Designing a nanobody against a Laroyevirus HTH DNA binding domain protein

The target is the HTH DNA binding domain protein from Laroyevirus, or possibly one domain of it: MPHPSDRRGFTPAQQEVIAVIKAGTQPGTPFTGTAKSIERAIGVGITLKQVENALRGLEAAACITKTWNPDRYVWNFTLSGEAAK

The starting nanobody, numbered sequentially along its chain: QVQLVESGGALVQPGGSLRLSCAASGFIFRIYSARWYRQAPGKEREWVAGINLVTGLTKYEDSVKGRFTISRDDARNTVYLQMNSLKPEDTAVYYCAKYVLGRDGDLKDYWGQGTQVTVSS

Predicted starting complex, target first:
């Protein structure tokens, strides 16, 4: 079945991922974690593969960047473009 | 620095109702999700229900669908499990787990100590 998108063009899975990252971004501190962390934060109704696919799509659209956090040995996720709005 | 406390477990008759509570306290930035599990004597702990606290999406194990409902009070960092039409097979210790982002940046599961529900005539 087709995946309905919002007015920004994001699929439901992409919308869930964006919501998790926004909710977890503290002042001056980006959301840190993994695809698994995001899947666990969503908790219900999504698979790890769907989260991974959503992250790839967001990265390809320049709506998310992943930067290495050397202090915590994890990735920072930063929203940009339409996803940051 | 985060604690979860379940409450509301009791002895009830078949067909009765209970409302369980799970309150979180501590150095919390965001609670992402909450889940209820239960463990009957001599059995494995099993997942009962879950809620995404960012979107409100809920999901239930088939055996409790239509009888159990998760709800929330975000001002108190509390989730509830309303249990209706209780059956003897619902007898168990009920556990709450939450996936919590602390203000220290730590993101992990926290578990309560459990609350006993006994359904018996």
């Amino acid at each position: 079945m087709p995946h309905p998108s919002d007015r920004r063009g994001f699929t439901p899975a992409q919308q869930e991922v964006i919501a998790v990252i926004k909710a977890g971004t503290q002042p001056g501190t980006p959301f840190t974690g993994t695809a698994k962390s995001i899947e666990r934060a969503i908790g219900v109704g999504i698979t790890l593969k769907q989260v991974e696919n959503a992250l790839r799509g967001l990265e390809a659209a320049a709506c998310i960047t992943k930067t290495w956090n050397p202090d915590r040995y994890v990735w920072n996720f930063t929203l940009s473009g339409e996803a940051a709005k | 620095q985060v604690q979860l406390v379940e409450s509301g477990g009791a002895l009830v008759q078949p067909g009765g109702s209970l409302r369980l509570s799970c309150a979180a306290s501590g150095f919390i930035f965001r609670i992402y999700s909450a889940r209820w599990y239960r463990q009957a004597p001599g059995k494995e702990r099993e997942w009962v229900a879950g809620i995404n606290l960012v979107t409100g999406l809920t999901k239930y194990e088939d055996s409790v669908k239509g009888r159990f409902t998760i709800s929330r009070d975000d001002a108190r960092n509390t989730v509830y499990l309303q249990m209706n039409s209780l059956k003897p097979e619902d007898t168990a210790v009920y556990y709450c787990a939450k996936y919590v982002l602390g203000r220290d940046g730590d993101l992990k599961d926290y578990w309560g100590q459990g609350t006993q529900v006994t359904v018996s005539s």

All structures and binding outcomes here come from a model's predictions, and none has been measured.

1. What happens when the nanobody takes R to L at position 30, T to I at 58 and Y to L at 99? The candidate scores far below the starting design, which remains the reference. There, binder R30 hydrogen bonds to the backbone of target A23, and binder Y99 lies against target S37, R40 and A41; binder T58 makes no lasting contact. Leucine offers neither a polar tip nor a broad ring, which may explain the loss, though the model cannot place this candidate reliably.

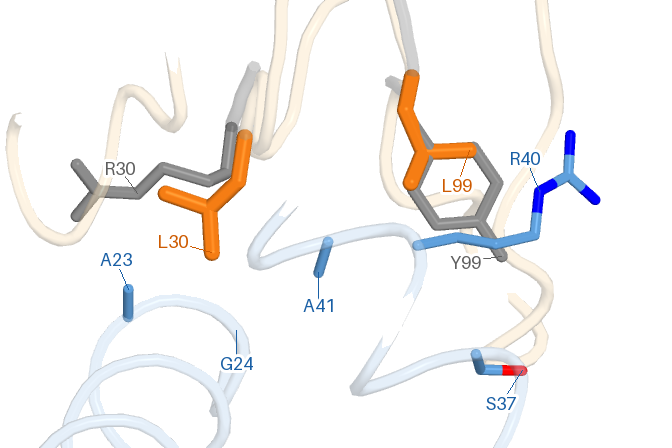
Overlay of Y to L at 99 and R to L at 30 near target A23, S37, R40 and A41, with old side chains gray, new ones orange and target residues blue. Throughout, dashed lines are the polar contacts of just the one model drawn; the text follows the consensus of the predictions, so the two can differ.

2. How about F to L at position 29, Y to A at 32 and S to I at 33? Computed binding goes down sharply. In the reference, binder F29 covers target G24 to Q26, while binder Y32 touches target V20, F31 and A41 and hydrogen bonds to the target backbone. Binder S33 only grazes the surface. The new pose is uncertain, but removing both rings plausibly strips away much of this loop's packing.

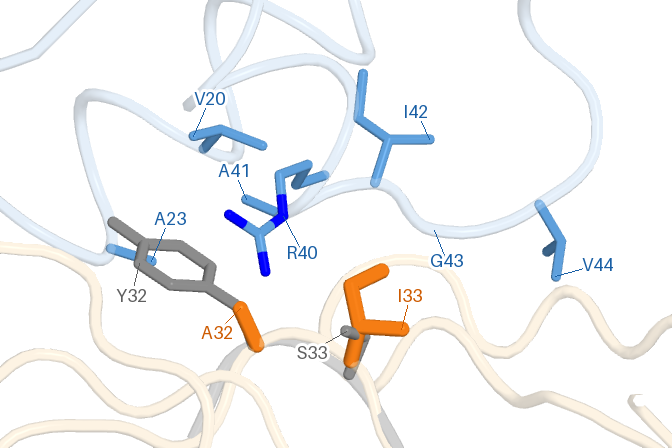
Overlay of Y to A at 32 and S to I at 33 near target V20, R40 and A41.

3. What follows from N to M at position 52, V to M at 54 and G to Q at 105? The candidate is predicted to bind far worse and has no dependable pose. Binder N52 normally hydrogen bonds to target E16 and the backbone of target I42, a role methionine probably cannot fill. A longer side chain may also fit poorly where binder V54 meets target A19 and A23. Binder G105 is peripheral.

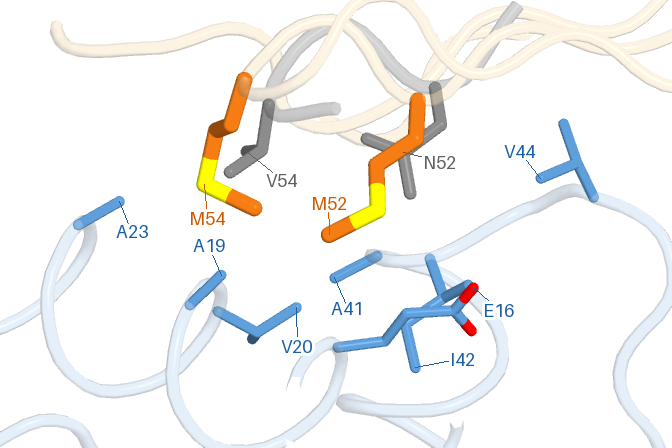
N to M at 52 and V to M at 54, beside target E16, A19, A23 and I42.

4. How does the nanobody fare with R to L at position 30, L to D at 57 and R to S at 103? It scores below the reference, and its placement is unclear. Leucine cannot reproduce a side-chain hydrogen bond from binder R30 to target A23, and aspartate seems a poor replacement for binder L57 against nonpolar target V44. Binder R103 has only a glancing contact with target Q26 to lose.

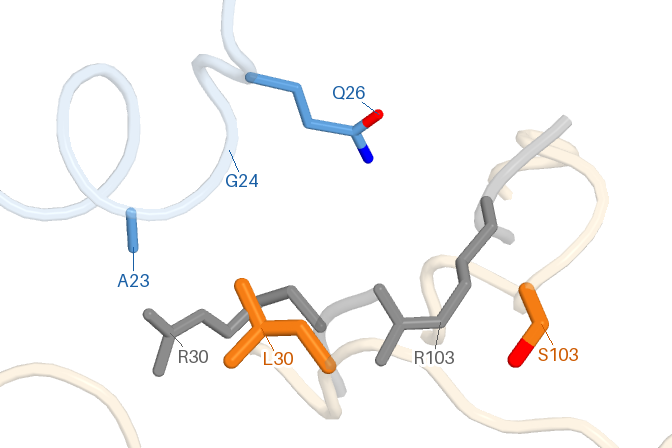
R to L at 30 and R to S at 103, beside target A23, G24 and Q26.

5. What about I to V at position 31, R to E at 103 and L to F at 107? The combination is computed to be strongly unfavorable. Of the three original residues, only binder L107 has a substantial contact, with target F31. The substitution at 103 reverses a charge at the rim, but without a trustworthy new pose, the contacts do not explain the drop.

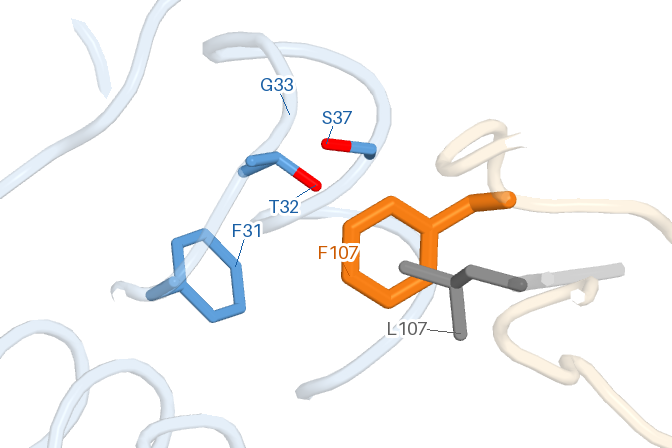
L to F at 107, beside target F31, T32, G33 and S37.

6. Where do S to R at position 33, I to L at 51 and D to K at 104 lead? They are expected to reduce affinity. All three original residues touch the target lightly: binder S33 near target R40, A41 and G43, binder I51 near target V44, and binder D104 near target R72. Positive charges close to two target arginines could be repelled, although no clear pose emerges to support this.

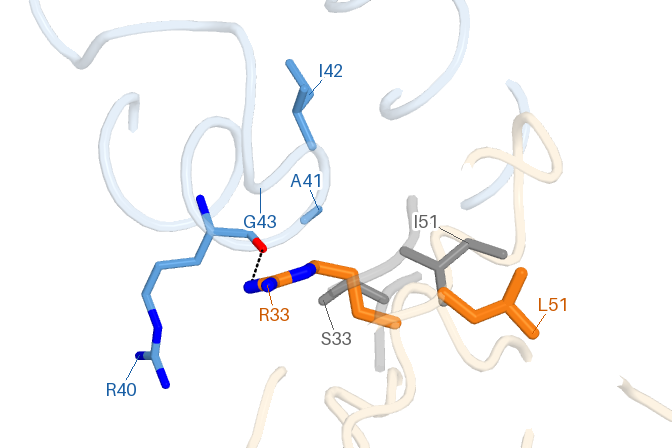
S to R at 33 and I to L at 51, beside target R40, A41, I42 and G43.

7. What comes of F to R at position 29, L to G at 53 and L to F at 107? Computed binding goes up greatly, and this candidate becomes the reference. Binder L53 has no stable contact, whereas G53 forms a backbone-to-backbone hydrogen bond with target I42. Binder F107 keeps target F31 and adds target S37 and A41, while binder R29 retains only target Q26. Elsewhere, binder S33 and N52 gain bonds to the backbones of target A41 and V44, respectively. Binder V54 trades target A23 for E16, and binder Y32 leaves target F31. Glycine may let the backbones approach more closely, but no substitution can be credited alone.

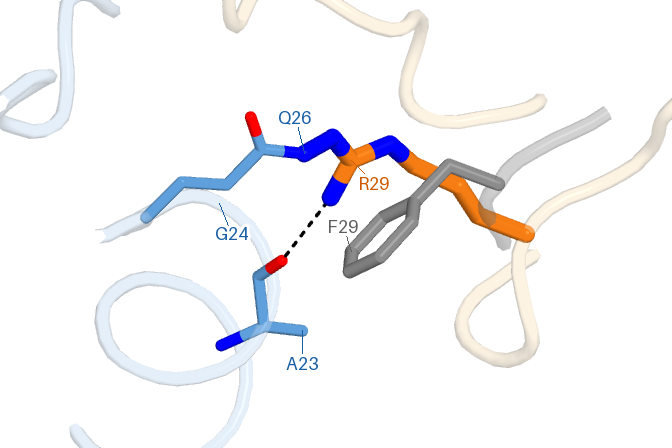
Overlay of F to R at 29 near target A23, G24 and Q26.

8. What if the nanobody now takes R to Y at position 29, I to V at 31 and G to F at 53? It is predicted to bind far worse, with no settled pose. A bulky ring may obstruct the backbone bond between binder G53 and target I42. Replacing binder R29 against target Q26 could also contribute, while binder I31 has no regular partner.

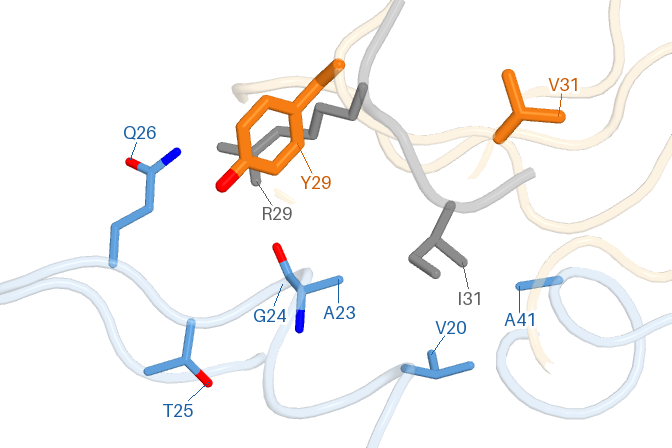
Overlay of R to Y at 29 and I to V at 31 near target A23, G24 and Q26.

9. How do R to F at position 29, G to S at 53 and L to E at 57 compare? They score far below the reference. The candidate alters the binder residues facing target Q26 and I42, and puts a charge where binder L57 skims target V44 and G45. Even serine may be too much at 53, but the new contacts cannot be read with confidence.

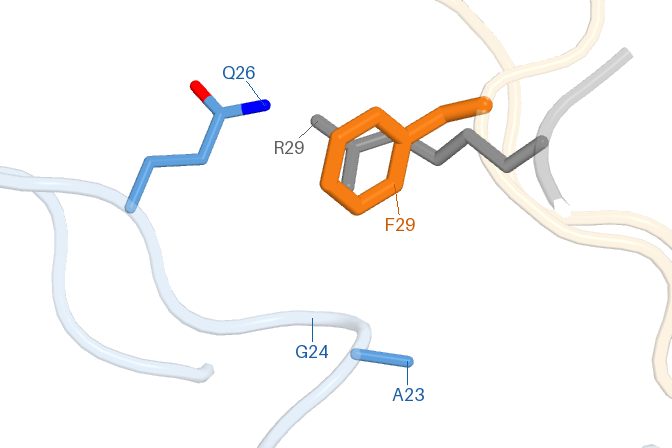
Overlay of R to F at 29 near target A23, G24 and Q26.

10. What is the effect of R to I at position 29, Y to A at 99 and L to I at 101? Computed binding falls steeply, and the pose becomes uncertain. Alanine cannot span target S37, R40 and A41 as the ring of binder Y99 does, which is a likely cost. The contacts of binder R29 with target Q26 and binder L101 with target G24 may suffer too.

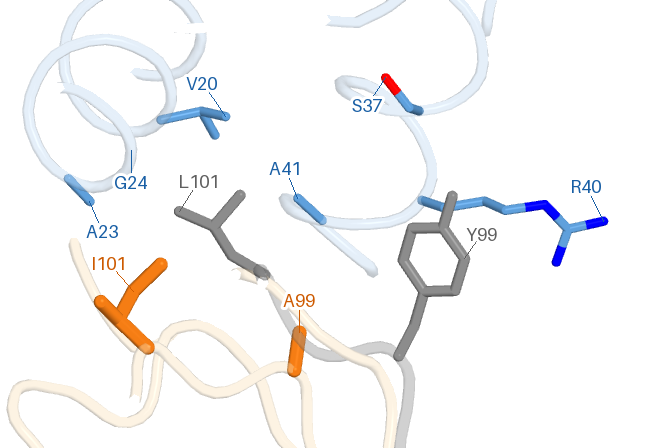
Y to A at 99 and L to I at 101, beside target G24, S37, R40 and A41.

11. And I to V at position 31, V to A at 54 and R to E at 103? These are expected to reduce affinity greatly, and they yield no reliable pose. Alanine probably fills less of the space that binder V54 occupies against target E16 and A19. Binder I31 and R103 lack stable contacts, yet their two substitutions also appear in candidate 5, so position 54 may not be solely responsible.

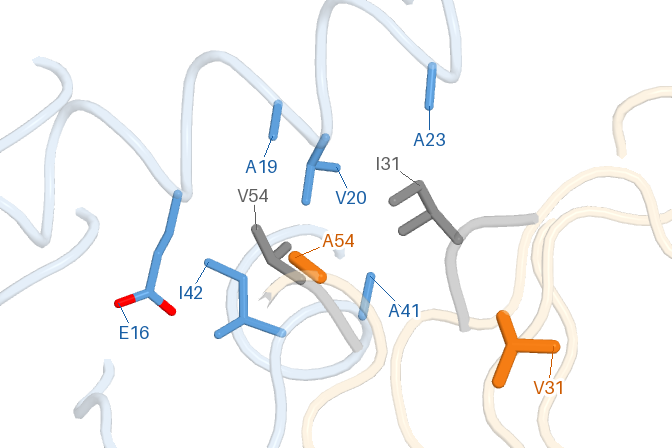
Overlay of V to A at 54 and I to V at 31 near target E16, A19 and A23.

12. What happens with Y to F at position 32, L to G at 57 and V to I at 100? The candidate is predicted to bind better and becomes the reference. In the outgoing reference, binder Y32 only brushes target A41; F32 now nestles against target V20, A23 and A41. This nonpolar patch may prefer a ring without a hydroxyl. Binder position 57 stays marginal and 100 still has no lasting contact, but either could act indirectly. Binder D106 also gains a salt bridge to target R72.

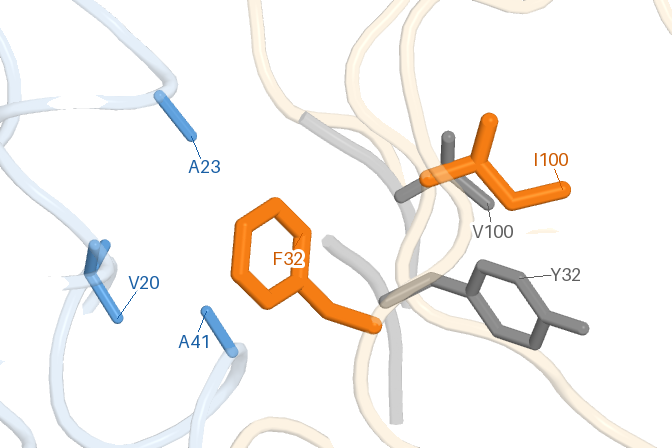
Y to F at 32 and V to I at 100, shown with target V20, A23 and A41.

13. How does the design respond to R to F at position 29, V to D at 54 and T to K at 58? It scores far below the reference and cannot be placed securely. Binder R29 now hydrogen bonds to target Q26, which a phenylalanine side chain cannot do. Aspartate replacing binder V54, against target E16 and A19, may be repelled by the glutamate. Binder T58 has no consistent contact to lose.

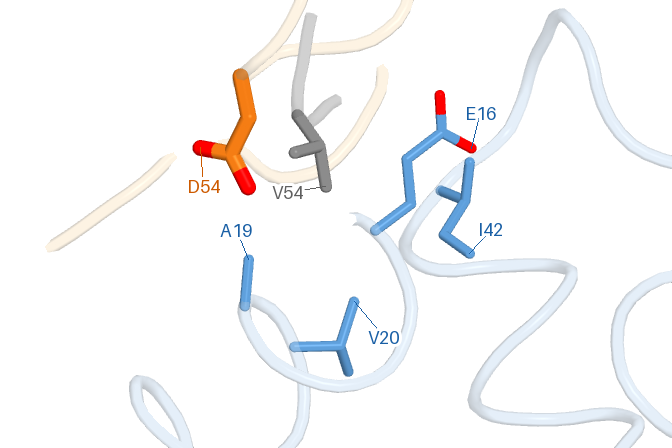
V to D at 54, beside target E16, A19, V20 and I42.

14. What about R to F at position 29, N to R at 52 and G to Y at 53? The set is computed to be unfavorable. Binder R52 turns the hydrogen bond with target E16 into a salt bridge, and binder R30, F32 and W47 gain contacts. However, binder F29 touches target Q26 without a hydrogen bond, and binder V54 leaves target E16. The backbone bonds from binder positions 53 and 33 to target I42 and A41 also disappear. These losses appear to outweigh the gains.

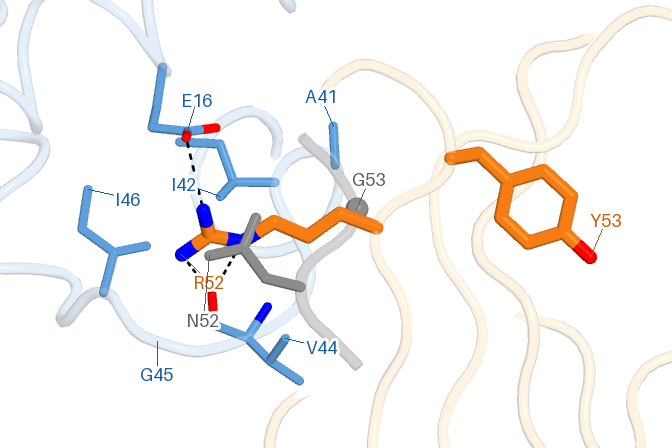
N to R at 52 and G to Y at 53, beside target E16, I42 and V44.

15. What results from R to F at position 29, S to I at 33 and T to H at 58? Computed binding goes down sharply. Binder F29 spreads over target G24 to Q26 but loses the hydrogen bond there. Binder I33 rests on target A41 and G43, giving up serine's bonds to the backbone of target R40 and A41, while binder H58 makes no lasting contact. Binder N52 trades its bonds to target E16 and V44 for one to target I42. The added contacts seem unable to replace this polar network.

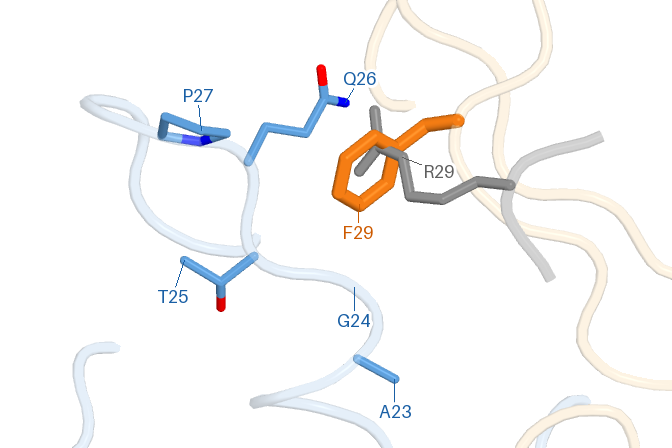
R to F at 29, beside target G24, T25 and Q26.

16. Where do N to R at position 52, G to I at 57 and Y to F at 99 leave the design? It is predicted to bind far worse. Binder R52 again forms a salt bridge with target E16 and bonds to the backbone of target V44, now adding G45. Binder I57 stays marginal, and binder F99 keeps tyrosine's packing partners. Despite gains nearby, binder G53 loses its bond to target I42. Both candidates with R52 lack that bond, suggesting that the long side chain may displace the loop.

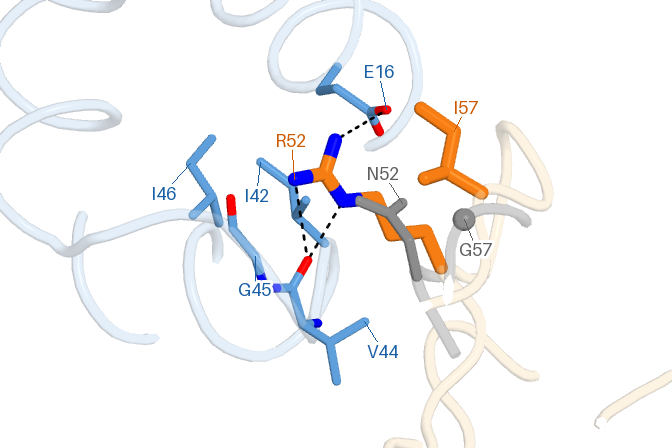
N to R at 52 and G to I at 57, beside target E16, I42, V44 and G45.

Candidate 12 is the best overall. It carries R29, G53 and F107 from candidate 7 together with its own F32, G57 and I100. It scores far above the starting design, and its interface is predicted with moderate confidence.

Its sequence: QVQLVESGGALVQPGGSLRLSCAASGFIRRIFSARWYRQAPGKEREWVAGINGVTGGTKYEDSVKGRFTISRDDARNTVYLQMNSLKPEDTAVYYCAKYILGRDGDFKDYWGQGTQVTVSS

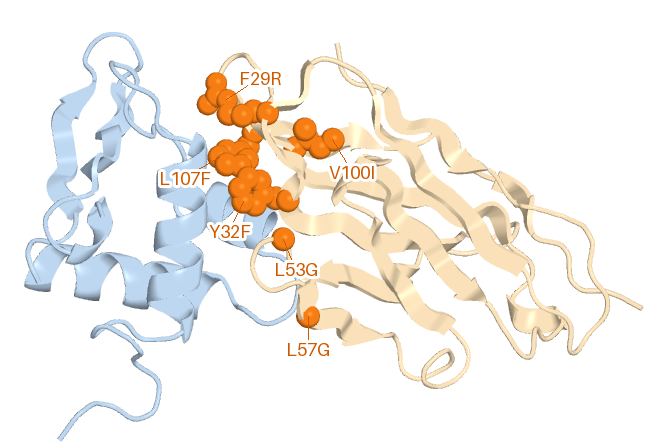
The final complex, with the target pale blue, the binder pale orange and side chains that differ from the start as orange spheres.

The predictions favor a binder that lies close against the target backbone from R40 to V44. Small residues appear to suit this: serine at binder position 33, glycine at 53, and asparagine at 52, which also reaches target E16. Around them, the favored packing comes from binder F32 on target V20, A23 and A41, binder Y99 on target S37, R40 and A41, binder F107 on target F31, and binder V54 on target E16 and A19. Polar partners complete the site, with binder R29 meeting target Q26, and binder D106 and D109 pairing with target R72 and R40.

Because substitutions always come in groups here, each positional preference is an inference. With that limit, the predictions argue against enlarging binder positions 33, 52 or 53, removing the rings at 32 or 99, replacing the arginine at 29, or placing like charges near target E16, R40 or R72. They favor keeping the backbone hydrogen bonds over adding side-chain contacts at their expense.